Supplementary Note: Sequence Changes in a Nanobody Modeled Against a Bacterial NUDIX Domain-Containing Protein

The target is a NUDIX domain-containing protein from Bacteria; the sequence shown may be one domain of it.

Target sequence: MKKLSAGIVLYRMDDPAPVSGSPLRVLLVHPGGPFWAKKDLGAWSIPKGEYAPDQDARAAALRELGEETGLALADADLIPLGEVTQSGGKIVTAWAAEHDFDVDTLVSNTFELAWPKGTPPRTFPEVDRAQWFEPGEARRKVVTAQAAFIDRLIARLRASGHDITDPVVPDTTG

Starting nanobody, numbered sequentially along the chain: QVQLVESGGGLVQAGGSLRLSCAASGSISSFPLAGWYRQAPGKQRELVAAINNHDLLFYADSVKGRFTLSRDNAKNTVYLQMNSLKPEDTAVYYCNVRSGESYWGQGTQVTVSS

Predicted structure:
Amino acid sequence: MKKLSAGIVLYRMDDPAPVSGSPLRVLLVHPGGPFWAKKDLGAWSIPKGEYAPDQDARAAALRELGEETGLALADADLIPLGEVTQSGGKIVTAWAAEHDFDVDTLVSNTFELAWPKGTPPRTFPEVDRAQWFEPGEARRKVVTAQAAFIDRLIARLRASGHDITDPVVPDTTG
Amino acid sequence: QVQLVESGGGLVQAGGSLRLSCAASGSISSFPLAGWYRQAPGKQRELVAAINNHDLLFYADSVKGRFTLSRDNAKNTVYLQMNSLKPEDTAVYYCNVRSGESYWGQGTQVTVSS
Repeated sequence: MKKLSAGIVLYRMDDPAPVSGSPLRVLLVHPGGPFWAKKDLGAWSIPKGEYAPDQDARAAALRELGEETGLALADADLIPLGEVTQSGGKIVTAWAAEHDFDVDTLVSNTFELAWPKGTPPRTFPEVDRAQWFEPGEARRKVVTAQAAFIDRLIARLRASGHDITDPVVPDTTG
Repeated sequence: QVQLVESGGGLVQAGGSLRLSCAASGSISSFPLAGWYRQAPGKQRELVAAINNHDLLFYADSVKGRFTLSRDNAKNTVYLQMNSLKPEDTAVYYCNVRSGESYWGQGTQVTVSS
């Protein structure tokens, strides 16, 4: 049986739009701890977490956003983005939400680890930073399977009338 | 509470291979750290390989290129494929998962003869 995870692609539209590129920004989070501190490309993720099969995935996505970032969202207009399958068989279901977030206010759970070898245990955050990315960079930063959520968000925003230029997801409305 | 059971250890000649398995009694995919440690006689326990809840991997320098950690979330199992084994790899190997709490298996002996 595959494991279930749910998450939020938090996005915003910068104003004024940048001179070149997209006004769309997506929020990604970076794993904490000493082993991944220097890992960057492919190391970021949407805020997400595991939920039990008898739990509502949409509610779990909102809960996990709060647990991983400290941001509590009301059950607002969410854009369903469907599922992806990550390595090891984990299914991630995501929704998008438009909301600003001050990355300097990030709050994360912690864990302890004795590292380097022979040193006393230290406390590390599970998420050590959050950052807003434009779509091209977000695709490079995020865990590979999750890049599809960025593509789907762009398609859904264009369908709702947003003018988003993206070389990976061509505008086919013309 | 999670219980961890290791298997797959044994005696192997240098240059050989072993595959260790760690079966968990519950979900381990949400833990920020899961992996394998080892302890040789007279030495401190050391990290061998780790995977986080975003599926990123870490390997100790002494095992890079020879050992491969993988996880089957459907089976709640973590594997360690050990190739090109050296006598220096001889140790008791322990599976571990951690968050606010740490859970350990009982260990499996790996002995590499020259």

Both the structures and the binding effects described here were computed from models, and none has been tested by experiment.

1. The starting nanobody served as the first incumbent. The first candidate carried two changes, S30M (serine 30 to methionine) in CDR1, the first binding loop, and F58R at the end of CDR2, the second. In the incumbent, Ser30 made only slight contact with target Glu50, while Phe58 lay against target Phe35 and Trp36. The candidate is predicted to bind far more weakly, and the incumbent stayed. The model gave no reliable placement of the altered nanobody, so no new contacts can be described. A likely contributor is the charged arginine, which replaced a nonpolar ring beside two aromatic target residues, but the pair was not separated.

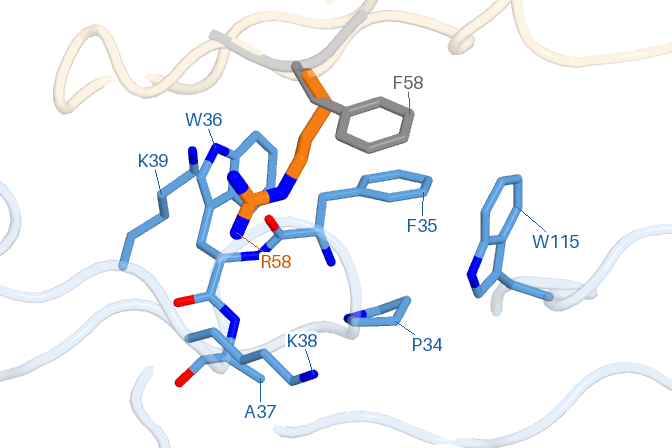
Close-up of F58R laid onto the earlier design's pose, with the old side chain in gray, the new one in orange and target residues, including Phe35, Trp36 and Trp115, in blue. The close-ups each come from a single predicted structure, whose polar contacts are dashed; the text goes by what most predictions agree on, which may be fewer bonds.

2. The second candidate had one change, D55T, in CDR2. Asp55 of the incumbent only grazed target Gln86. The candidate is predicted to bind far more weakly, so the incumbent was kept. No dependable pose emerged for Thr55. The change removed a negative charge, which may matter, yet the slight contact seen beforehand does not explain so large a drop.

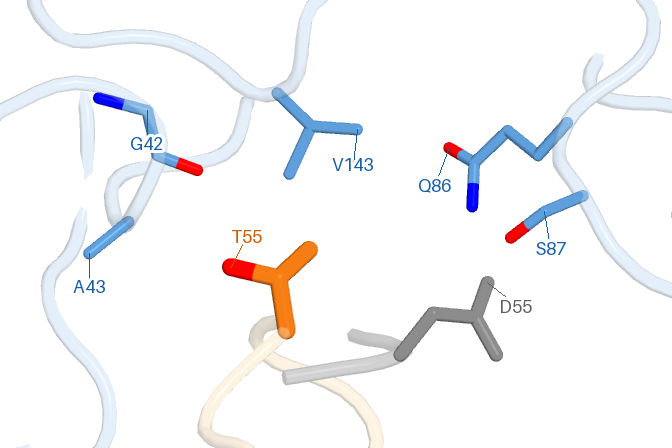
Close-up of D55T laid onto the earlier design's pose, with target residues including Gln86 and Ser87.

3. Two changes were made together in the third candidate: S30G in CDR1 and N52Q in CDR2. Ser30 had its marginal contact with target Glu50, and Asn52 rested against target Trp36. Compared with the incumbent, this candidate is predicted to bind more weakly, and it was not carried forward. Neither new residue could be placed with confidence. Glutamine keeps the amide group of asparagine but is longer, so its extra size may have been awkward near Trp36; the glycine could equally have contributed.

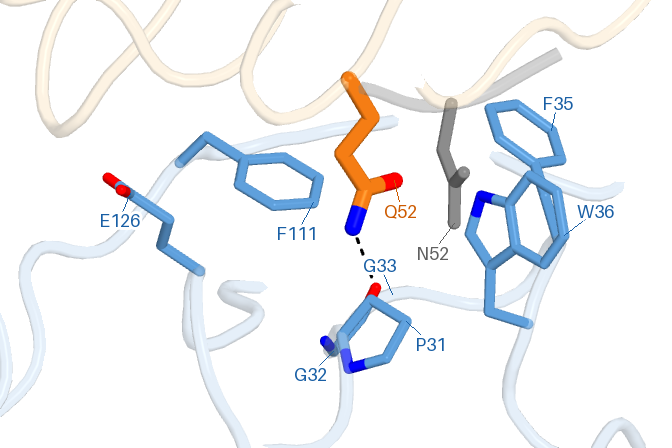
Close-up of N52Q, with target residues including Trp36, Phe111 and Glu126.

4. The fourth candidate combined L56I and F58Y, both in CDR2. In the incumbent, Leu56 contacted target Pro31, Trp36 and Ala43, and Phe58 contacted target Phe35 and Trp36. The pair is predicted to bind more weakly, which left the incumbent in place. The modeled pose was again too uncertain to read. Both replacements are conservative, one a nonpolar side chain of equal size and the other an aromatic ring with an added hydroxyl, and the earlier contacts do not show which was at fault.

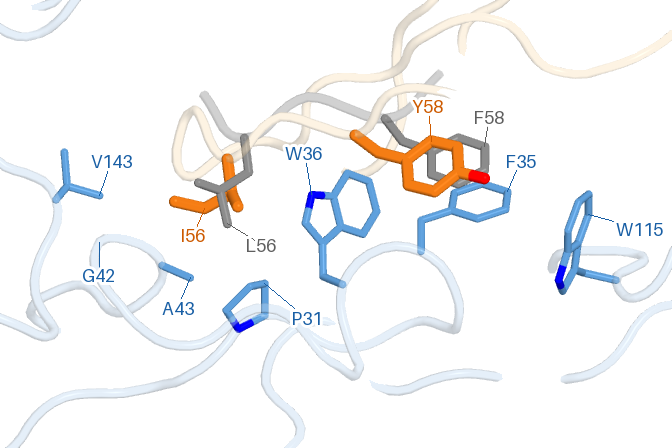
Close-up of L56I and F58Y, with target residues including Pro31, Phe35, Trp36 and Ala43.

5. A single CDR1 change, P32T, defined the fifth candidate. Pro32 sat against target Phe111 and Glu126. With threonine there, the nanobody is predicted to bind far more weakly, and the incumbent was retained. The model offered no trustworthy position for Thr32. Threonine brings a polar hydroxyl to a spot where a nonpolar residue had met the ring of Phe111, a plausible source of some of the loss.

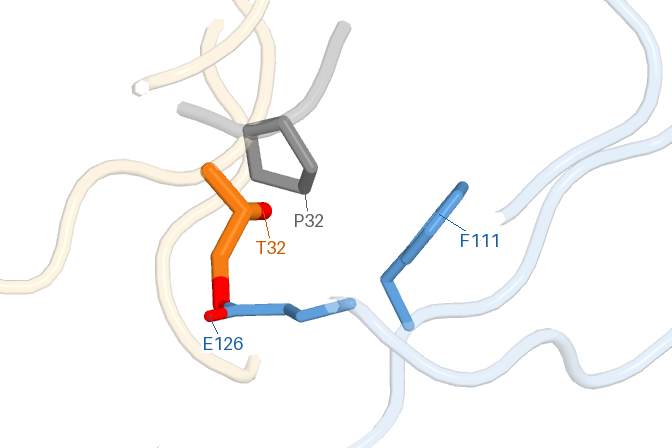
Close-up of P32T, with target residues Phe111 and Glu126.

6. The sixth candidate joined I51V and N52D, neighbors in CDR2. Ile51 of the incumbent had only a minor contact with target Trp36, whereas Asn52 rested firmly against that same residue. The combination is predicted to bind far more weakly, so the incumbent did not change. Nothing reliable could be read from the new pose. Since valine differs from isoleucine by little, the negative charge of aspartate beside an aromatic residue is the likelier problem, though the two changes were not tested apart.

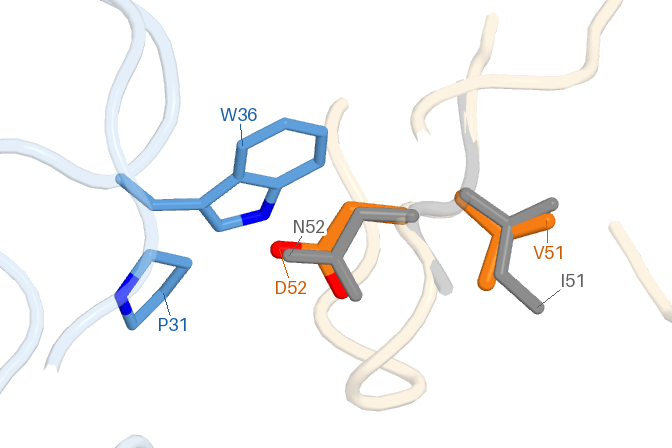
Close-up of N52D and I51V laid onto the earlier design's pose, with target residues Pro31 and Trp36.

7. In the seventh candidate, L33G altered CDR1 alone. Leu33 had touched three target residues, Phe35, Trp36 and Leu113, all of them nonpolar. Its replacement is predicted to bind far more weakly; the incumbent remained the reference. No confident placement was obtained. Glycine has no side chain to fill the space, so the loss of nonpolar contact probably accounts for much of the result.

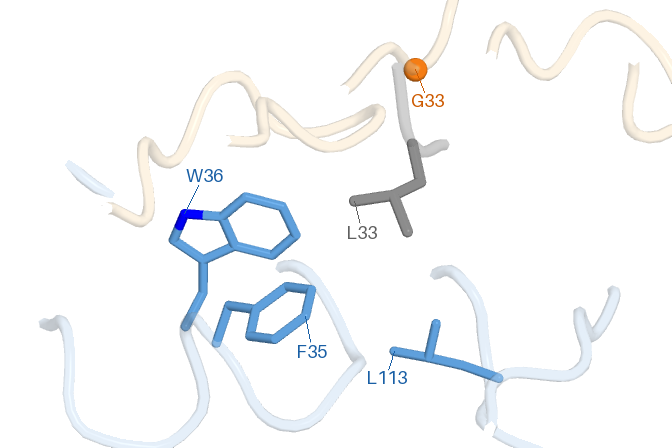
Close-up of L33G laid onto the earlier design's pose, with target residues Phe35, Trp36 and Leu113.

8. The eighth candidate carried H54F in CDR2. His54 had both a hydrogen bond and close contact with target Ser45. The phenylalanine version is predicted to bind far more tightly than the incumbent, and it became the new incumbent. Phe54 still lay against Ser45 and also reached target Val29, His30, Pro31 and Val127, while Leu33 of the nanobody lost its contact with target Phe35. The larger nonpolar ring probably suits this mostly nonpolar surface, enough to offset the lost hydrogen bond.

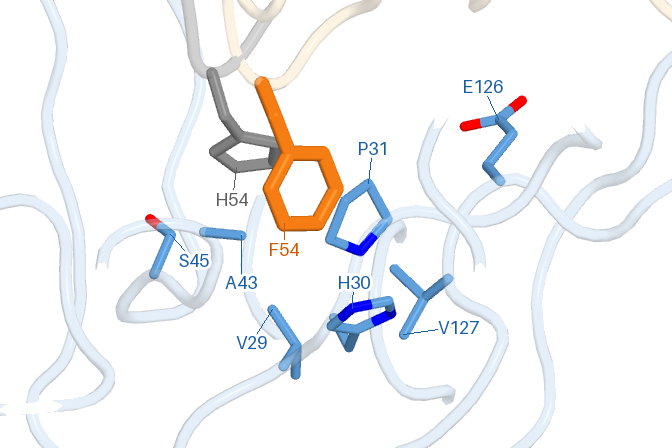
Close-up of H54F, with target residues including Val29, His30, Pro31, Ser45 and Val127.

9. Starting from the Phe54 design, the ninth candidate introduced L57M in CDR2. The contribution of Leu57 was a hydrogen bond from its backbone to target Trp36. This candidate is predicted to bind about as tightly as the incumbent, which was kept. Met57 retained only a faint contact with Trp36, and the hydrogen bond was no longer seen. Both side chains are nonpolar and of similar size, which may be why the exchange was nearly neutral.

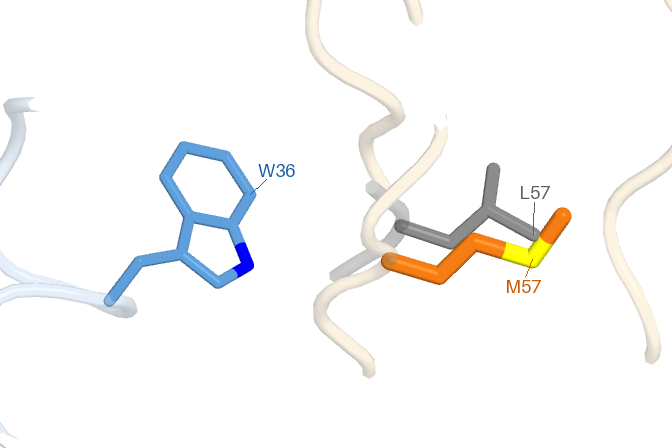
Close-up of L57M, with target residue Trp36.

10. The tenth candidate paired P32A in CDR1 with F58Y in CDR2. In the incumbent, Pro32 contacted target Phe111 and Glu126, and Phe58 contacted target Phe35 and Trp115. Together the changes are predicted to bind more tightly, and this design became the incumbent. Ala32 and Tyr58 kept the same target neighbors. Elsewhere, nanobody Asp55 gained a hydrogen bond to target Gln86, Arg71 a salt bridge with target Glu50, and Ala74 a backbone hydrogen bond with target Met1; Ser99 lost its backbone hydrogen bond with target Glu112. The added polar contacts may explain the gain, but the share owed to each change is unknown.

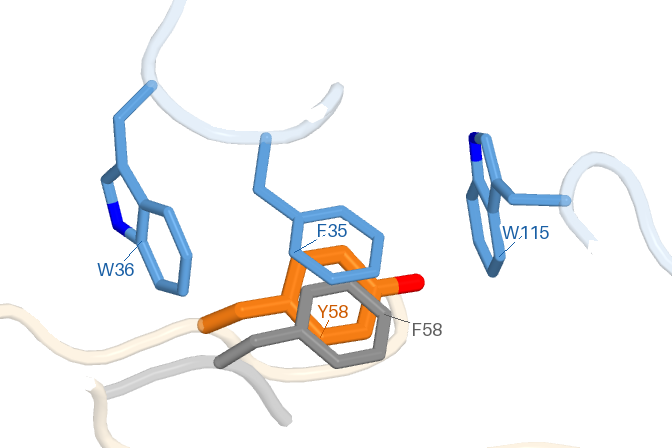
Close-up of F58Y, with target residues Phe35, Trp36 and Trp115.

11. The eleventh candidate changed two CDR2 residues of this new incumbent, N52D and L56T. Asn52 rested against target Trp36, and Leu56 against target Pro31, Trp36 and Ala43. The candidate is predicted to bind far more weakly, and the incumbent held. Its pose was not resolved with any confidence. Both replacements add polarity, one of them a full charge, at a largely nonpolar patch, which is a reasonable but unproven explanation.

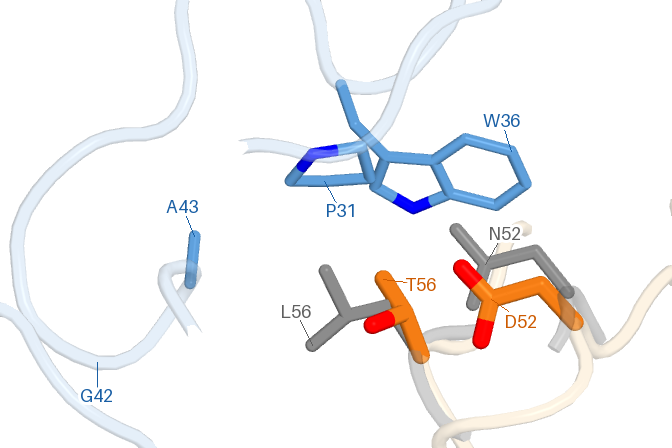
Close-up of L56T and N52D laid onto the earlier design's pose, with target residues including Pro31, Trp36 and Ala43.

12. N52P and F54M, also in CDR2, made up the twelfth candidate. Asn52 still lay against target Trp36, and Phe54 covered target Val29, His30, Pro31, Ser45 and Val127. This version is predicted to bind far more weakly, so it was set aside. The model did not settle on a usable pose. Proline restricts the backbone and methionine lacks an aromatic ring; either could have been harmful, and the result does not distinguish them.

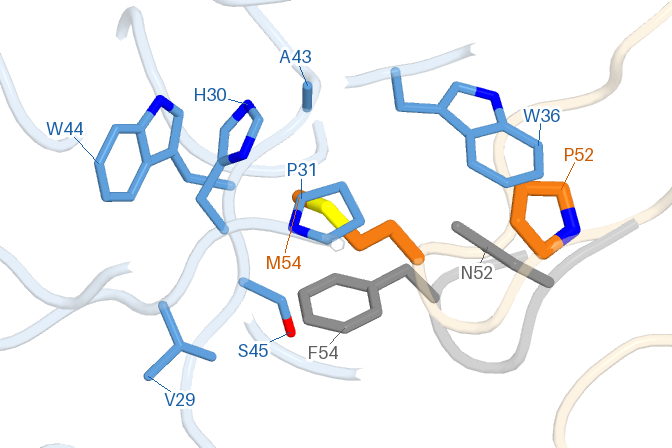
Close-up of F54M and N52P laid onto the earlier design's pose, with target residues including Val29, Pro31, Trp36 and Ser45.

13. The same two positions were altered in the thirteenth candidate, this time as N52L and F54I. The residues replaced were again Asn52, against target Trp36, and Phe54, against target Val29, His30, Pro31, Ser45 and Val127. The outcome is predicted to be far weaker binding than the incumbent's, and the incumbent stood. No new contacts could be assigned. Isoleucine is nonpolar but smaller than phenylalanine and not aromatic, so it may have covered less of the target, although leucine at position 52 may also have contributed.

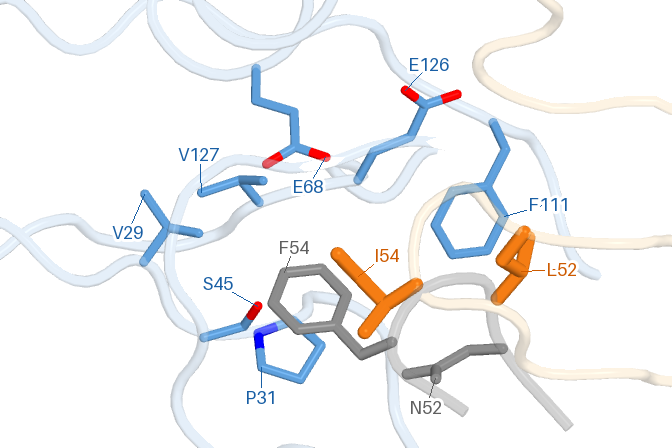
Close-up of F54I and N52L, with target residues including Val29, Pro31, Ser45 and Val127.

14. L57Q and Y58S formed the fourteenth candidate. Leu57 supplied its backbone hydrogen bond to target Trp36, while Tyr58 lay against target Phe35 and Trp115. The double change is predicted to bind far more weakly, leaving the incumbent unchanged. Here the pose could be read. Gln57 had only a trace of contact with Trp36, and Ser58 touched Trp36 instead of Phe35 and Trp115. Nanobody Leu33 and Ala50 gained contact with Phe35, but Glu46 lost its salt bridge with target Lys117, Leu56 its contact with target Pro31, and Ala74 its backbone hydrogen bond with target Met1. Loss of the large ring at position 58 is a likely factor, not an isolated one.

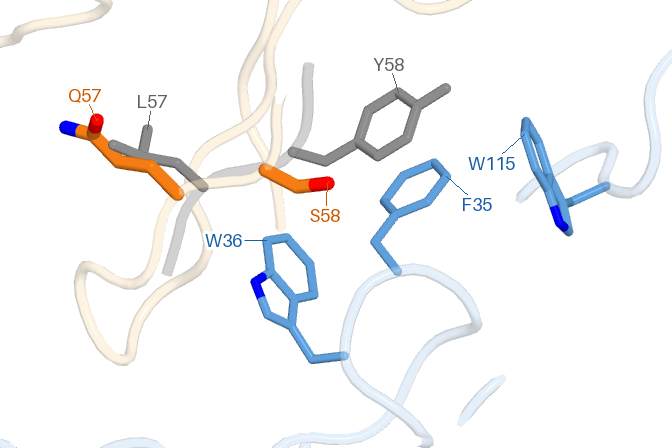
Close-up of Y58S and L57Q, with target residues Phe35, Trp36 and Trp115.

15. The fifteenth candidate had the lone CDR2 change L56K. Leu56 occupied the patch formed by target Pro31, Trp36 and Ala43. Lysine at this position is predicted to bind far more weakly, and the incumbent was preserved. Lys56 had no dependable placement. A positive charge is poorly suited to a nonpolar patch, which probably underlies the loss.

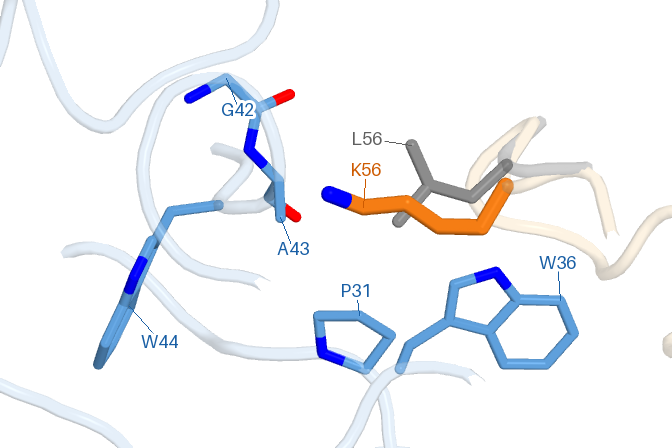
Close-up of L56K laid onto the earlier design's pose, with target residues including Pro31, Trp36 and Ala43.

16. The sixteenth candidate joined N53R in CDR2 to G100K in CDR3, the third binding loop. Asn53 made a hydrogen bond to target Glu126, and Gly100 had no steady contact with the target. The pair is predicted to bind more tightly, and it replaced the incumbent. Arg53 formed salt bridges with target Glu64, Glu68 and Glu126, whereas Lys100 only skimmed Thr110, Phe111 and Glu112. Leu33 gained contact with Phe111, and Ser99 regained its backbone hydrogen bond with Glu112. Lost were the Asp55 hydrogen bond to Gln86, the Leu56 contact with Ala43 and the Ala74 backbone hydrogen bond with Met1. The match of positive arginine to three acidic residues is the likeliest source of the gain, though lysine was not tested separately.

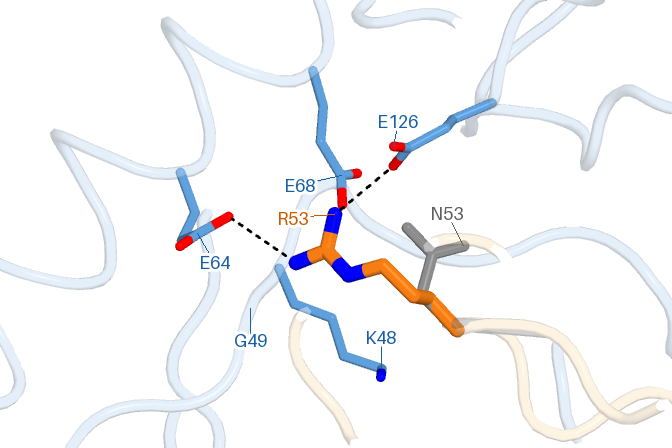
Close-up of N53R, with target residues including Glu64, Glu68 and Glu126.

The overall best design was this last one, carrying P32A, N53R, H54F, F58Y and G100K, and it is predicted to bind far more tightly than the starting nanobody.

Final nanobody sequence: QVQLVESGGGLVQAGGSLRLSCAASGSISSFALAGWYRQAPGKQRELVAAINRFDLLYYADSVKGRFTLSRDNAKNTVYLQMNSLKPEDTAVYYCNVRSKESYWGQGTQVTVSS

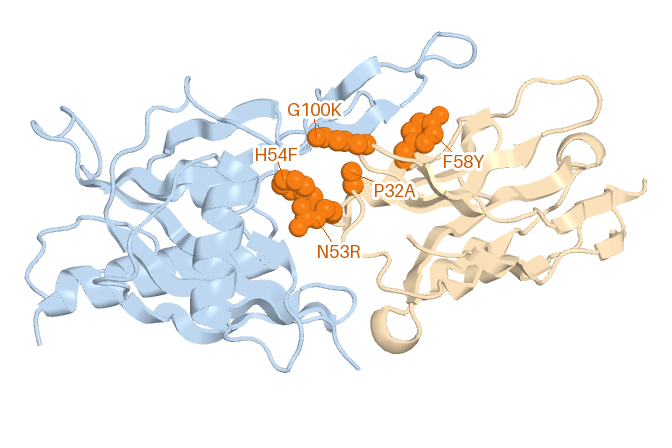
The whole final complex, with the target in pale blue, the nanobody in pale orange and side chains that differ from the start shown as orange spheres.

The predictions favor a binder that covers the target's nonpolar surface with CDR1 and CDR2 and answers its acidic residues with positive charge. Position 54 favors phenylalanine, which spans Val29 to Pro31, Ser45 and Val127; methionine and isoleucine fared poorly, but only alongside changes at position 52. Leucine is favored at 33 and 56, where glycine and lysine, respectively, were each costly alone. Position 32 favors a small nonpolar residue against Phe111: proline and alanine were both accommodated, threonine was not. At 58, an aromatic ring beside Phe35 and Trp115 appears useful, although tyrosine did well in one pairing and badly in another. Arginine at 53 suits Glu64, Glu68 and Glu126, with the caveat that it arrived with Lys100. Asparagine at 52 is best left alone, since every combination that replaced it was predicted to be worse, and Asp55, modeled in the final complex in a salt bridge with target Lys90, also merits keeping. Above all, the predictions advise against placing charge in the patch around Pro31 and Trp36 or trimming the side chains that fill it.